Editing an antibody Fv against a DUF4367 domain-containing protein

The target is a DUF4367 domain-containing protein from Bacillales: MSDLNGNENDQLEIFFINKELPRNHYSILIQPIEYGLEFREEQIEQKNILEDGNESIYTTTVFLGFNLLVFEKDGWQYILSIDKRNSDIVTKEVLLQIANSIK

The starting Fv, numbered sequentially along its heavy (H:) and light (L:) chains, is: VH: EVKLVESGGGLVKPGGSLKLSCAASGFTINDEVMSWVRQTPEKRLEWVVSIDDDGDSLYLDSVKGRFTVSRDNARNILYLQMTSLRSEDTAMYFCARVEYGFFPQHYYDDVWGAGTSVTVSS VL: DVLMTQTPLSLPVSLGDQASISCRSSQTNKNNPFFVNYDWFLQKPGQSPKLLIYKTKNRASGVPDRFSGSGSGTDFTLKISRVEAEDLGVYYCFQATSEHATFGGGTKLEIK

Backbone model:
């Protein structure tokens, strides 16, 4: 489990890897919203409301080879990503569960 | 052994067409982000196009609408259909498995073919 | 479009020297500078390009630790602590974003 050390102007990348099932992994990028990704309407595949009320955006077309789940919280953009080669294990539903686990 | 072999290059007049092929062995082309990269006679490298697992593609602006990347997954071949060719398209064309992304994976190795030469000249 | 400026264009060295190659990106917008991947490729004489450094500082598989990458913002550097004959060739910096992928003009590392 990673932590945020309070660097408001910096970005943090965190990797979570299941050692017993190495394909079951994902990454989280956390950055100030002023540096955040902006999405064209055609890039937005699905929107979901997280348990805390924040909107998430799911996209498969912003970065080739990756599926992303993106949401904003307290001035930070959270970008959950999975290599498409592993998306049969780390699905959109898994990404939503991970997003809901982040305080 | 992981290997990429390009073919289909040649001499063509401006406005003409060519279809390049890249035969892959040692891995499944549909499971990877695949790219075409070209090297001009001046030795500049230009990234031409990539295609991912879902068929999503990103093209160099100057070739958009003229070049089409595709693949035949049954034969494990990547293609580049080039039309409306211009003199500035003259280059050595490399097929490559070159991954980029947000997650550095220690098992990533880029794989390049030796290239196929395209000359667009009157 | 993103312009990648490499310096120097030619870098003559003696074997065992330290070498430093610089790359500057023209990207000035704030559309997610974290997703601007800075890579270095080496093309040895008569060969295809090969990935050397990815994401600014990470060595690709099999790359010796005498190669190091660094940088921040739009300024990036490749260093070779002790040049060996196998290091000769042309070095290209490379920047990828969600919308563009651009190589620098190249730096030829050669024996003086």
């Amino acid at each position: 489990m990673s932590d945020l050390n309070g660097n408001e102007n910096d970005q943090l990348e965190i990797f979570f890897i299941n050692k017993e099932l190495p394909r079951n992994h994902y990454s989280i990028l956390i950055q100030p919203i002023e540096y955040g990704l902006e999405f064209r309407e055609e890039q937005i595949e699905q929107k979901n409301i997280l348990e805390d009320g924040n909107e998430s955006i799911y996209t498969t077309t912003v970065f080739l080879g990756f599926n992303l789940l993106v949401f904003e919280k307290d001035g930070w953009q959270y970008i959950l990503s999975i290599d498409k080669r592993n998306s049969d294990i780390v699905t959109k539903e898994v990404l939503l569960q991970i997003a809901n686990s982040i305080k | 052994e992981v290997k990429l072999v390009e073919s289909g290059g040649g001499l063509v007049k401006p406005g003409g067409s060519l279809k390049l092929s890249c035969a892959a062995s040692g891995f499944t082309i549909n499971d990877e982000v695949m790219s075409w990269v070209r090297q001009t006679p001046e030795k500049r490298l230009e990234w031409v196009v990539s295609i991912d697992d879902d068929g999503d593609s990103l093209y160099l602006d100057s070739v958009k609408g003229r070049f089409t990347v595709s693949r035949d997954n049954a034969r494990n071949i990547l293609y580049l259909q080039m039309t409306s060719l211009r003199s500035e398209d003259t280059a050595m064309y490399f097929c490559a498995r070159v991954e980029y992304g947000f997650f550095p994976q220690h098992y990533y190795d880029d794989v390049w073919g030796a290239g196929t030469s395209v000359t667009v000249s009157s | 479009d993103v312009l990648m400026t490499q310096t120097p264009l030619s870098l003559p060295v003696s074997l065992g020297d330290q070498a430093s190659i610089s790359c500057r990106s023209s990207q000035t917008n704030k559309n997610n500078p974290f997703f601007v991947n800075y890579d270095w490729f080496l093309q040895k004489p008569g060969q295809s390009p090969k990935l050397l450094i990815y994401k600014t500082k990470n060595r690709a598989s099999g790359v010796p630790d005498r190669f190091s990458g660094s940088g921040s913002g739009t300024d990036f550097t490749l260093k070779i602590s002790r040049v060996e004959a196998e290091d000769l060739g042309v070095y290209y910096c490379f920047q990828a974003t969600s919308e563009h992928a651009t190589f620098g003009g190249g730096t030829k590392l050669e024996i003086k």

All structures and outcomes described here are computed predictions that no measurement has verified.

The first mutant puts glutamate in place of H:Phe103, which packs against target Phe66, and glycine in place of H:Gln105, which grazes target His25, Asp83 and Arg85. According to the prediction, the binder is no better or worse at holding the target, so the starting design remains the parent sequence, the base for further edits. The pose shifts, and H:Glu103 meets target Phe15 near the like-charged Glu13. A new hydrogen bond from H:Tyr100 to target Arg85 may offset that repulsion.

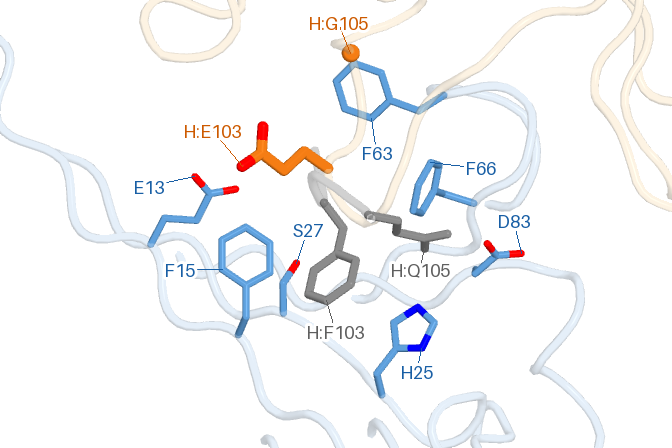
Glutamate at H:103 and glycine at H:105 with target Glu13, Phe15 and Phe66, showing old side chains in gray, new ones in orange and target residues in blue. Dashes in these pictures mark polar contacts in a single prediction; the discussion ignores those that don't recur across predictions.

Next, tyrosine replaces H:Asp52, which forms a salt bridge with target Lys84 and hydrogen-bonds to the Gly65 backbone. Threonine replaces L:Asn32, a hydrogen-bond partner of target Gln31, and valine replaces L:Phe35, which lies against target Leu29, Leu37, Phe63 and Ile79. These edits likely make a far looser binder and are dropped. No reliable pose emerges, so the lost aspartate charge is only one possible cause.

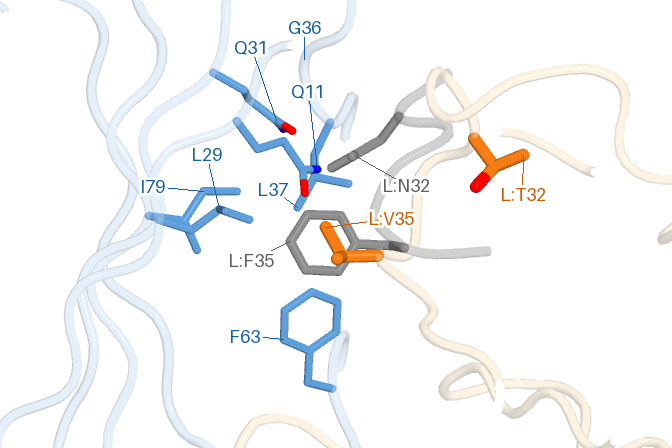
Valine at L:35 and threonine at L:32 with target Leu29, Gln31, Leu37 and Phe63.

Methionine takes the place of H:Phe102, which touches target Phe63, histidine that of H:Tyr108, which grazes target Arg85, and isoleucine that of L:Phe34, beside target Gln11. This is expected to leave binding as is, and the parent sequence stays. Methionine keeps its predecessor's contact. L:Ile34 adds target Leu29 and Gln31 while L:Phe35 loses target Ile79, perhaps an even trade.

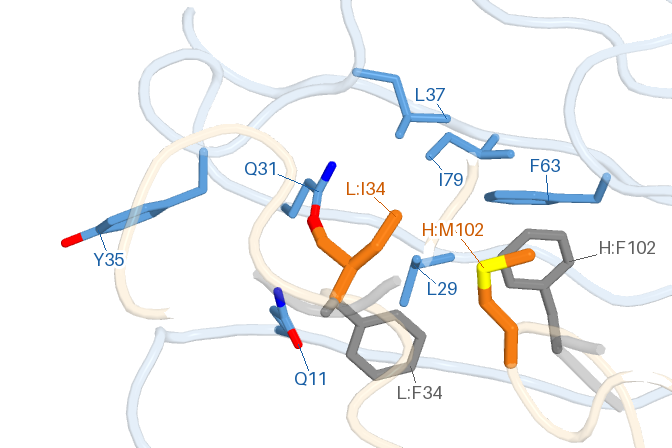
Isoleucine at L:34 and methionine at H:102 with target Gln11, Leu29, Gln31 and Phe63.

Another mutant has tryptophan in place of H:Gly101, which lacks a stable contact, and aspartate in place of L:Phe35 on the target's hydrophobic patch. Introducing them keeps the predicted affinity about level, and neither is retained. Aspartate leaves the patch, but in a shifted pose tryptophan reaches target Pro22 and Arg23, possibly compensating.

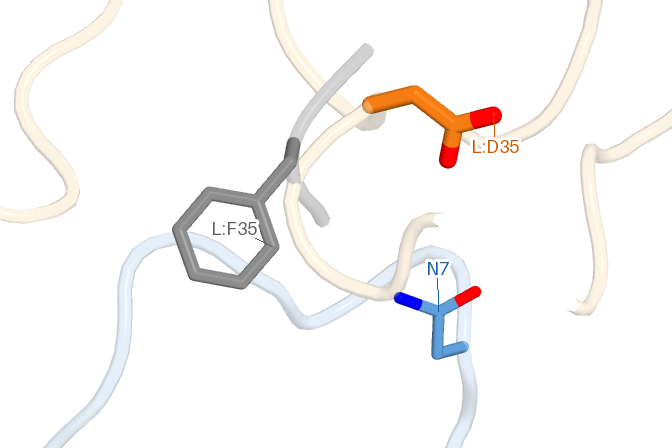
Aspartate at L:35 with target Asn7, the old binder overlaid on the new pose.

In the light chain, lysine replaces L:Asn32 beside target Gln31, tyrosine replaces L:Phe35 on the hydrophobic patch, and glycine replaces L:Ser98, which rests on target Val62 and Phe63. Under these edits, the modelled interface becomes neither stronger nor weaker, and the parent sequence stands. Tyrosine slips off the patch, a loss that lysine may balance by lying against target Glu34 and Tyr35.

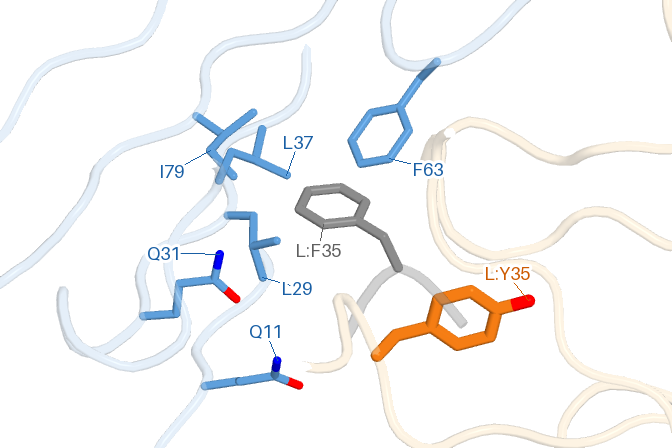
Tyrosine at L:35 with target Gln11, Leu29, Leu37 and Phe63.

Lysine in place of H:Gln105 and phenylalanine in place of H:Tyr108 alter residues that only brush the target, while valine in place of L:Asn32 removes the hydrogen bond to target Gln31. The prediction has the binder holding the target about as well as before, so the edits are set aside. None of the new residues makes a lasting contact, suggesting that the old ones contribute little here.

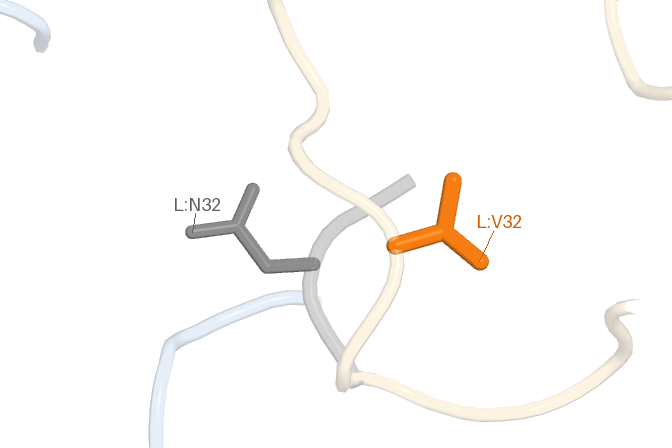
Valine at L:32, with the old binder overlaid on the new pose.

The next mutant has aspartate in place of H:Glu99, which has no stable contact, tryptophan in place of H:Tyr100, on target Leu64, and isoleucine in place of L:Ser98, on target Val62 and Phe63. The binder is likely neither tighter nor looser than the parent sequence, which is kept. Isoleucine touches target Phe63, while tryptophan finds no steady partner, so the tyrosine's packing seems dispensable.

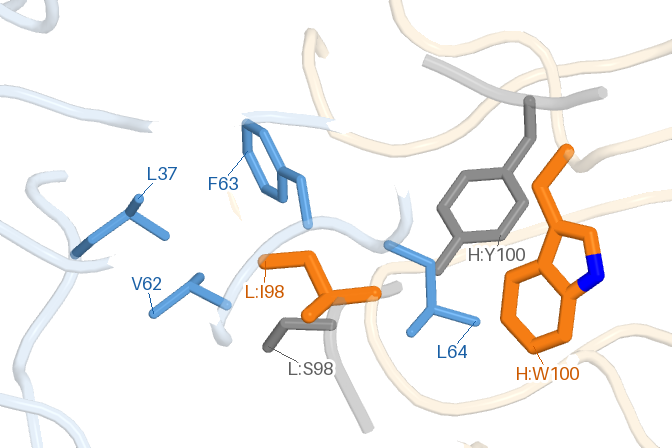
Isoleucine at L:98 and tryptophan at H:100 with target Val62, Phe63 and Leu64.

Threonines now replace H:Asp52 and H:Asp54, both salt-bridged to target Lys84, and histidine replaces L:Asn32, beside target Gln31 and Leu37. This is expected to weaken binding greatly, and the mutant is discarded. The binder cannot be placed with confidence. Since L:Asn32 gives way to lysine or valine without evident cost, the likelier cause is the loss of negative charge around target Lys84.

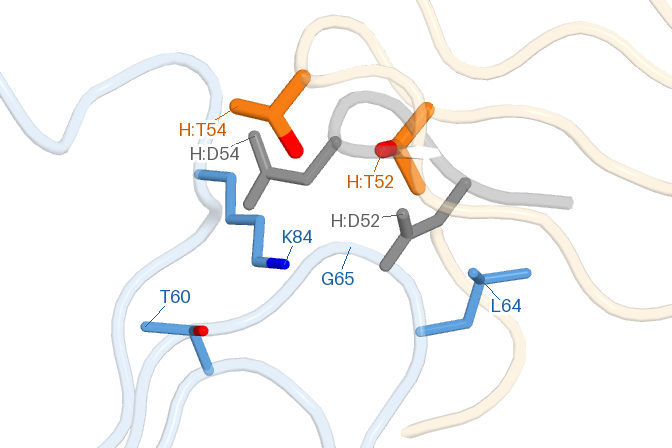
Threonines at H:52 and H:54 with target Leu64, Gly65 and Lys84.

Isoleucine in place of H:Phe102 and alanine in place of L:Phe35 remove rings that both touch target Phe63. Introducing the pair roughly preserves the computed affinity, and the parent sequence stays. Alanine loses the hydrophobic patch, but isoleucine settles on target Phe15 and Phe66 as the pose shifts, apparently exchanging one nonpolar surface for another.

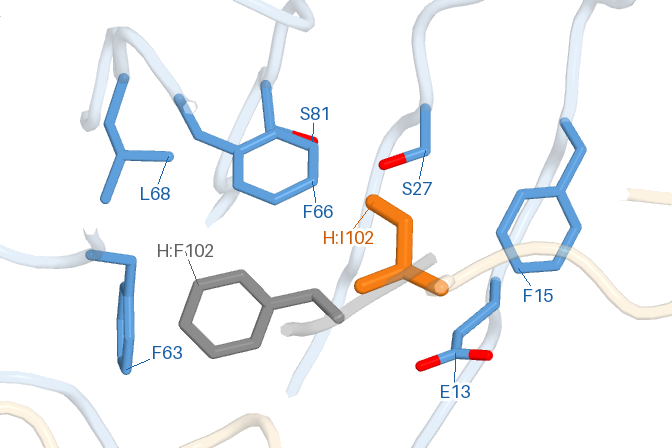
Isoleucine at H:102 with target Phe15, Phe63 and Phe66.

Leucine then replaces H:Val33, which skims target Gly65, and glycine replaces H:Tyr100, on target Leu64. Under these edits, the predicted interface is about as strong as before, and neither is carried forward. The longer leucine takes over the contact with target Leu64, which may cover for the missing ring.

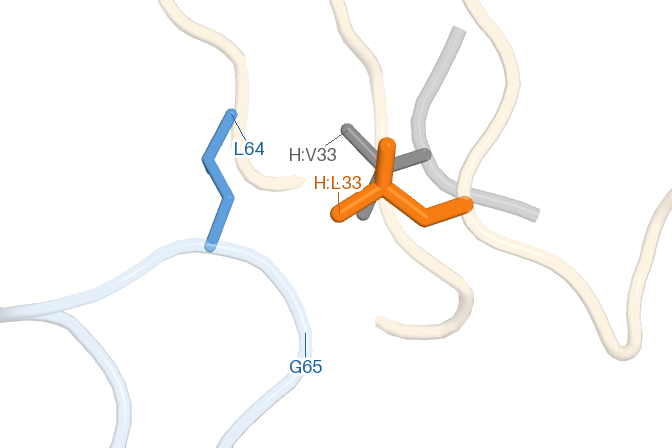
Leucine at H:33 with target Leu64 and Gly65.

Threonine goes in place of H:Asp31, at the edge of target Arg85, and leucine in place of L:Phe34, against target Gln11. According to the prediction, the binder's hold is no better or worse, so the parent sequence stands. Threonine packs against target Arg85 while leucine makes only glancing contacts, small changes that plausibly cancel.

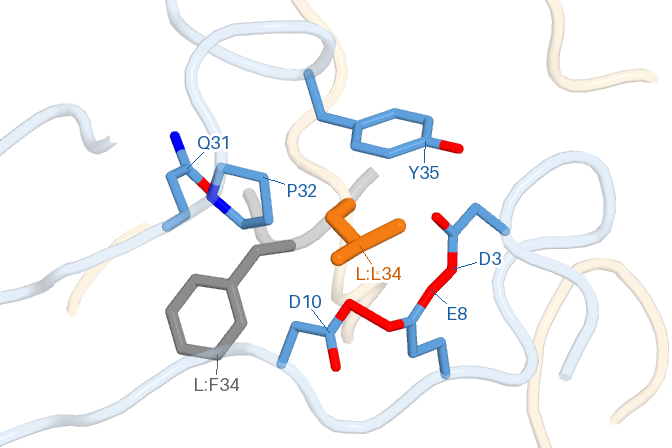
Leucine at L:34 with target Glu8, Asp10 and Gln31, the old binder overlaid on the new pose.

Another mutant combines leucine in place of H:Tyr108, near target Arg85, proline in place of L:Phe35, on the hydrophobic patch, and aspartate in place of L:Ser98, on target Val62 and Phe63. It likely binds neither more tightly nor more loosely and is not adopted. Aspartate gains a salt bridge to target Arg40 and a hydrogen bond to target Gln43, and leucine reaches target Arg23. These may make up for the vacated patch.

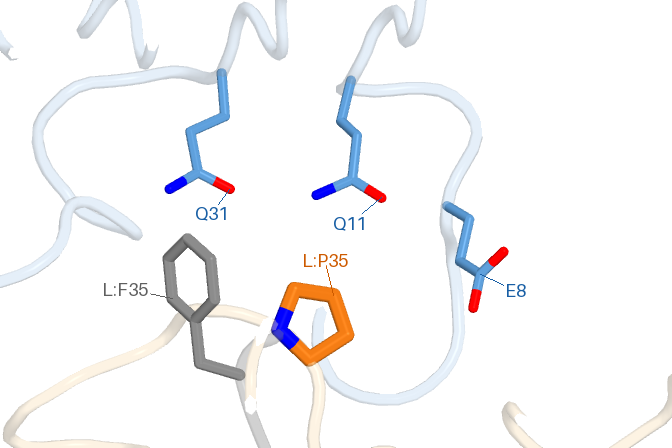
Proline at L:35 with target Glu8, Gln11 and Gln31, the old binder overlaid on the new pose.

Arginine replaces L:Lys30, which brushes target Tyr35, and isoleucine replaces L:Phe35 on the hydrophobic patch. The pair is expected to leave binding unchanged and is not kept. Arginine finds no stable partner and isoleucine retains only target Phe63, again suggesting that this parent sequence depends little on the ring at L:35.

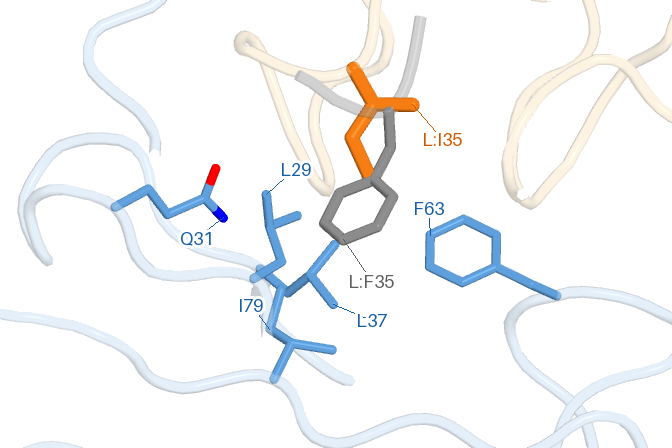
Isoleucine at L:35 with target Leu29, Leu37, Phe63 and Ile79.

Next come aspartate in place of L:Pro33, which rests on target Tyr35, and isoleucine in place of L:Ser98, on target Val62 and Phe63. Introducing them raises the predicted affinity, and this mutant becomes the parent sequence. Aspartate has no steady contact, isoleucine covers both of serine's nonpolar partners, and H:Tyr107 gains a hydrogen bond to target His25. Isoleucine suits that surface, but its earlier appearance with other edits brings no net gain, so the benefit may depend on the combination.

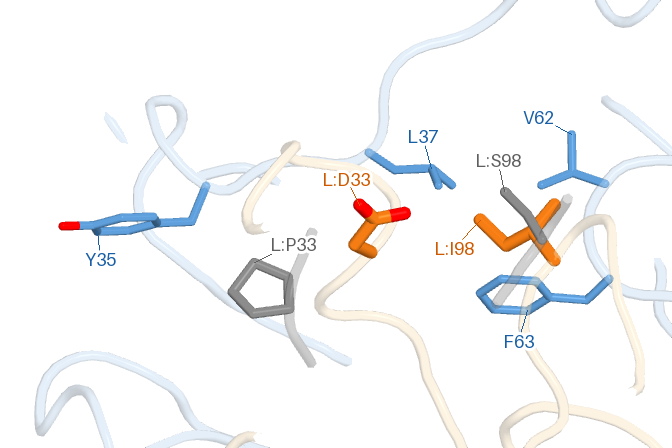
Isoleucine at L:98 and aspartate at L:33 with target Tyr35, Val62 and Phe63.

On this background, leucine replaces H:Asp31, which grazes target Arg85, asparagine replaces H:Asp56, salt-bridged to target Lys84, and arginine replaces H:Tyr107, which touches target His25 and Arg85. Under these edits, the modelled interface becomes stronger, and all three enter the parent sequence. Asparagine hydrogen-bonds to the backbone of target Thr60, leucine stays marginal, and arginine sits near the like-charged target Arg85. Those contacts hardly explain the gain. It may arise elsewhere, as H:Leu58 regains target Leu64, L:Ile98 reaches target Leu37 and the L:Phe34 backbone bonds to target Asn7.

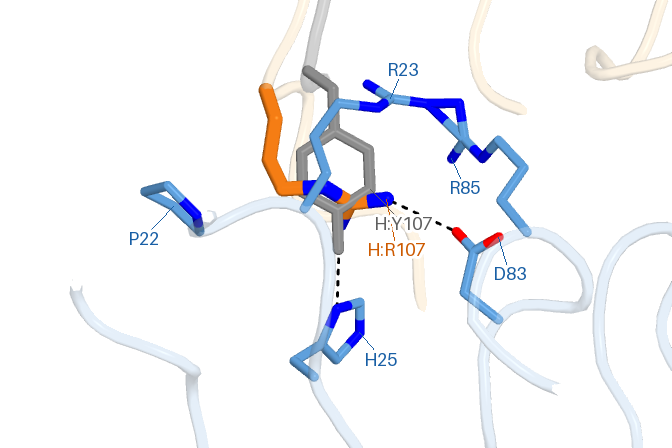
Arginine at H:107 with target His25, Asp83 and Arg85.

Leucine now replaces H:Glu32, salt-bridged to target Arg85, and tyrosine returns in place of H:Arg107, near the same residue. Tryptophan replaces L:Asn32, which in this parent sequence hydrogen-bonds to the backbone of target Glu38. According to the prediction, the binder is far worse at holding the target, and the edits are dropped. In a shifted pose, tyrosine meets target Leu64 and Phe66, but leucine only skims target Arg85 and tryptophan has no stable contact. Losing the salt bridge and backbone bond together may be responsible.

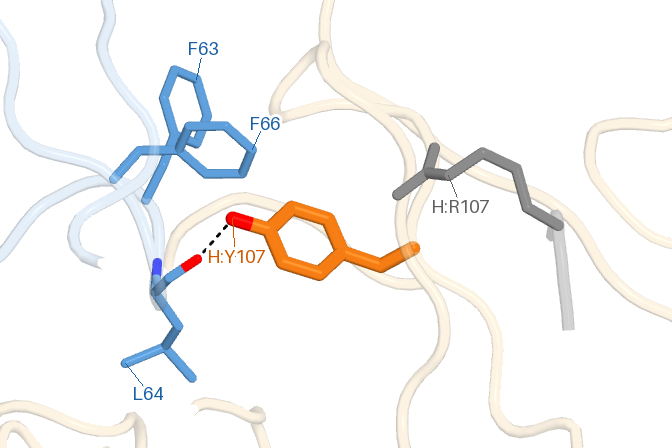
Tyrosine at H:107 with target Phe63, Leu64 and Phe66, the old binder overlaid on the new pose.

Phenylalanine goes in place of H:Asp54, paired with target Lys84, and tryptophan in place of L:Phe35, on the hydrophobic patch. Proline replaces L:Asn31, which hydrogen-bonds to target Glu38 and the backbone of target Glu34 and Gly36. The result is likely a much looser binder, so the parent sequence stays. Tryptophan still covers the patch, but phenylalanine touches target Lys84 without a salt bridge and proline makes none of asparagine's hydrogen bonds. These polar losses are the probable cause.

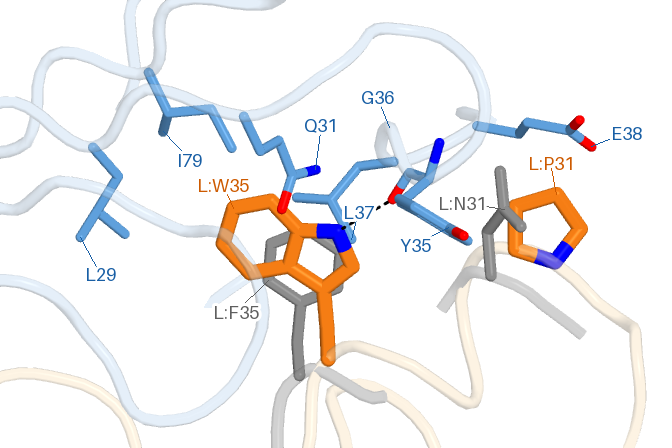
Tryptophan at L:35 and proline at L:31 with target Gln31, Gly36, Leu37 and Glu38.

Glutamates replace H:Leu31, at the fringe of target Arg85, and H:Phe103, now nestled among target Phe63, Phe66, Leu68, Ile79 and Ser81. This is expected to weaken binding, and neither edit is kept. H:Glu31 stays peripheral, while H:Glu103 leaves the largely nonpolar site and hydrogen-bonds to target His25. The first mutant tolerates the same edit at H:103, perhaps because the ring there has much less packing to lose.

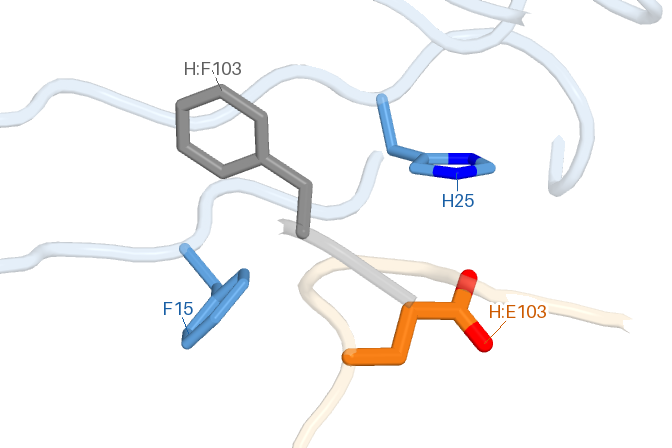
Glutamate at H:103 with target Phe15 and His25, the old binder overlaid on the new pose.

The best design overall carries H:Leu31, H:Asn56, H:Arg107, L:Asp33 and L:Ile98. It is predicted to bind far better than the start, with moderate confidence in the modelled interface. Its sequence is: VH: EVKLVESGGGLVKPGGSLKLSCAASGFTINLEVMSWVRQTPEKRLEWVVSIDDDGNSLYLDSVKGRFTVSRDNARNILYLQMTSLRSEDTAMYFCARVEYGFFPQHRYDDVWGAGTSVTVSS VL: DVLMTQTPLSLPVSLGDQASISCRSSQTNKNNDFFVNYDWFLQKPGQSPKLLIYKTKNRASGVPDRFSGSGSGTDFTLKISRVEAEDLGVYYCFQATIEHATFGGGTKLEIK

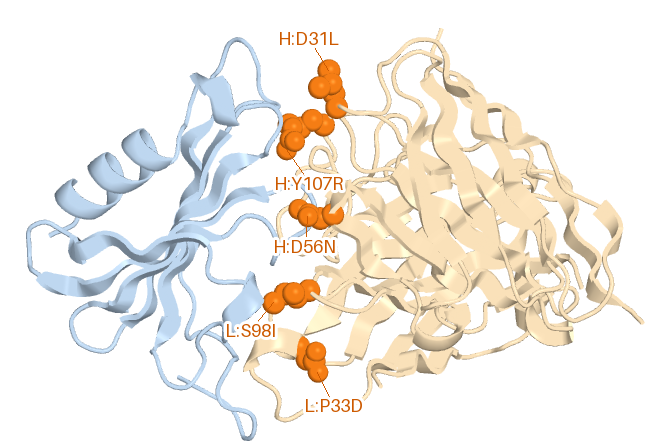
The whole final complex, with the target pale blue, the binder pale orange and side chains that differ from the start as orange spheres.

For this target, the predictions favor acidic side chains facing its basic residues: H:Asp52 and H:Asp54 at target Lys84, and H:Glu32 at target Arg85. L:Glu99 also pairs with target Arg40, though no edit tests it, while H:56 can be a neutral asparagine. The target's nonpolar surface around Phe63 appears to suit an aromatic ring at H:103 and a hydrophobic side chain such as isoleucine at L:98. Small hydrogen-bonding residues, L:Asn31 and L:Asn32, line the target loop from Glu34 to Glu38 in the best design.

H:100, H:102, L:34 and L:35 also touch the target but accept varied side chains, at least in the starting design. The predictions argue against removing the charge at H:32, H:52 or H:54, putting a charge at H:103 once its ring is well packed, or giving up the light chain's hydrogen bonds to that loop. Because every mutant combines edits, each of these preferences remains an inference.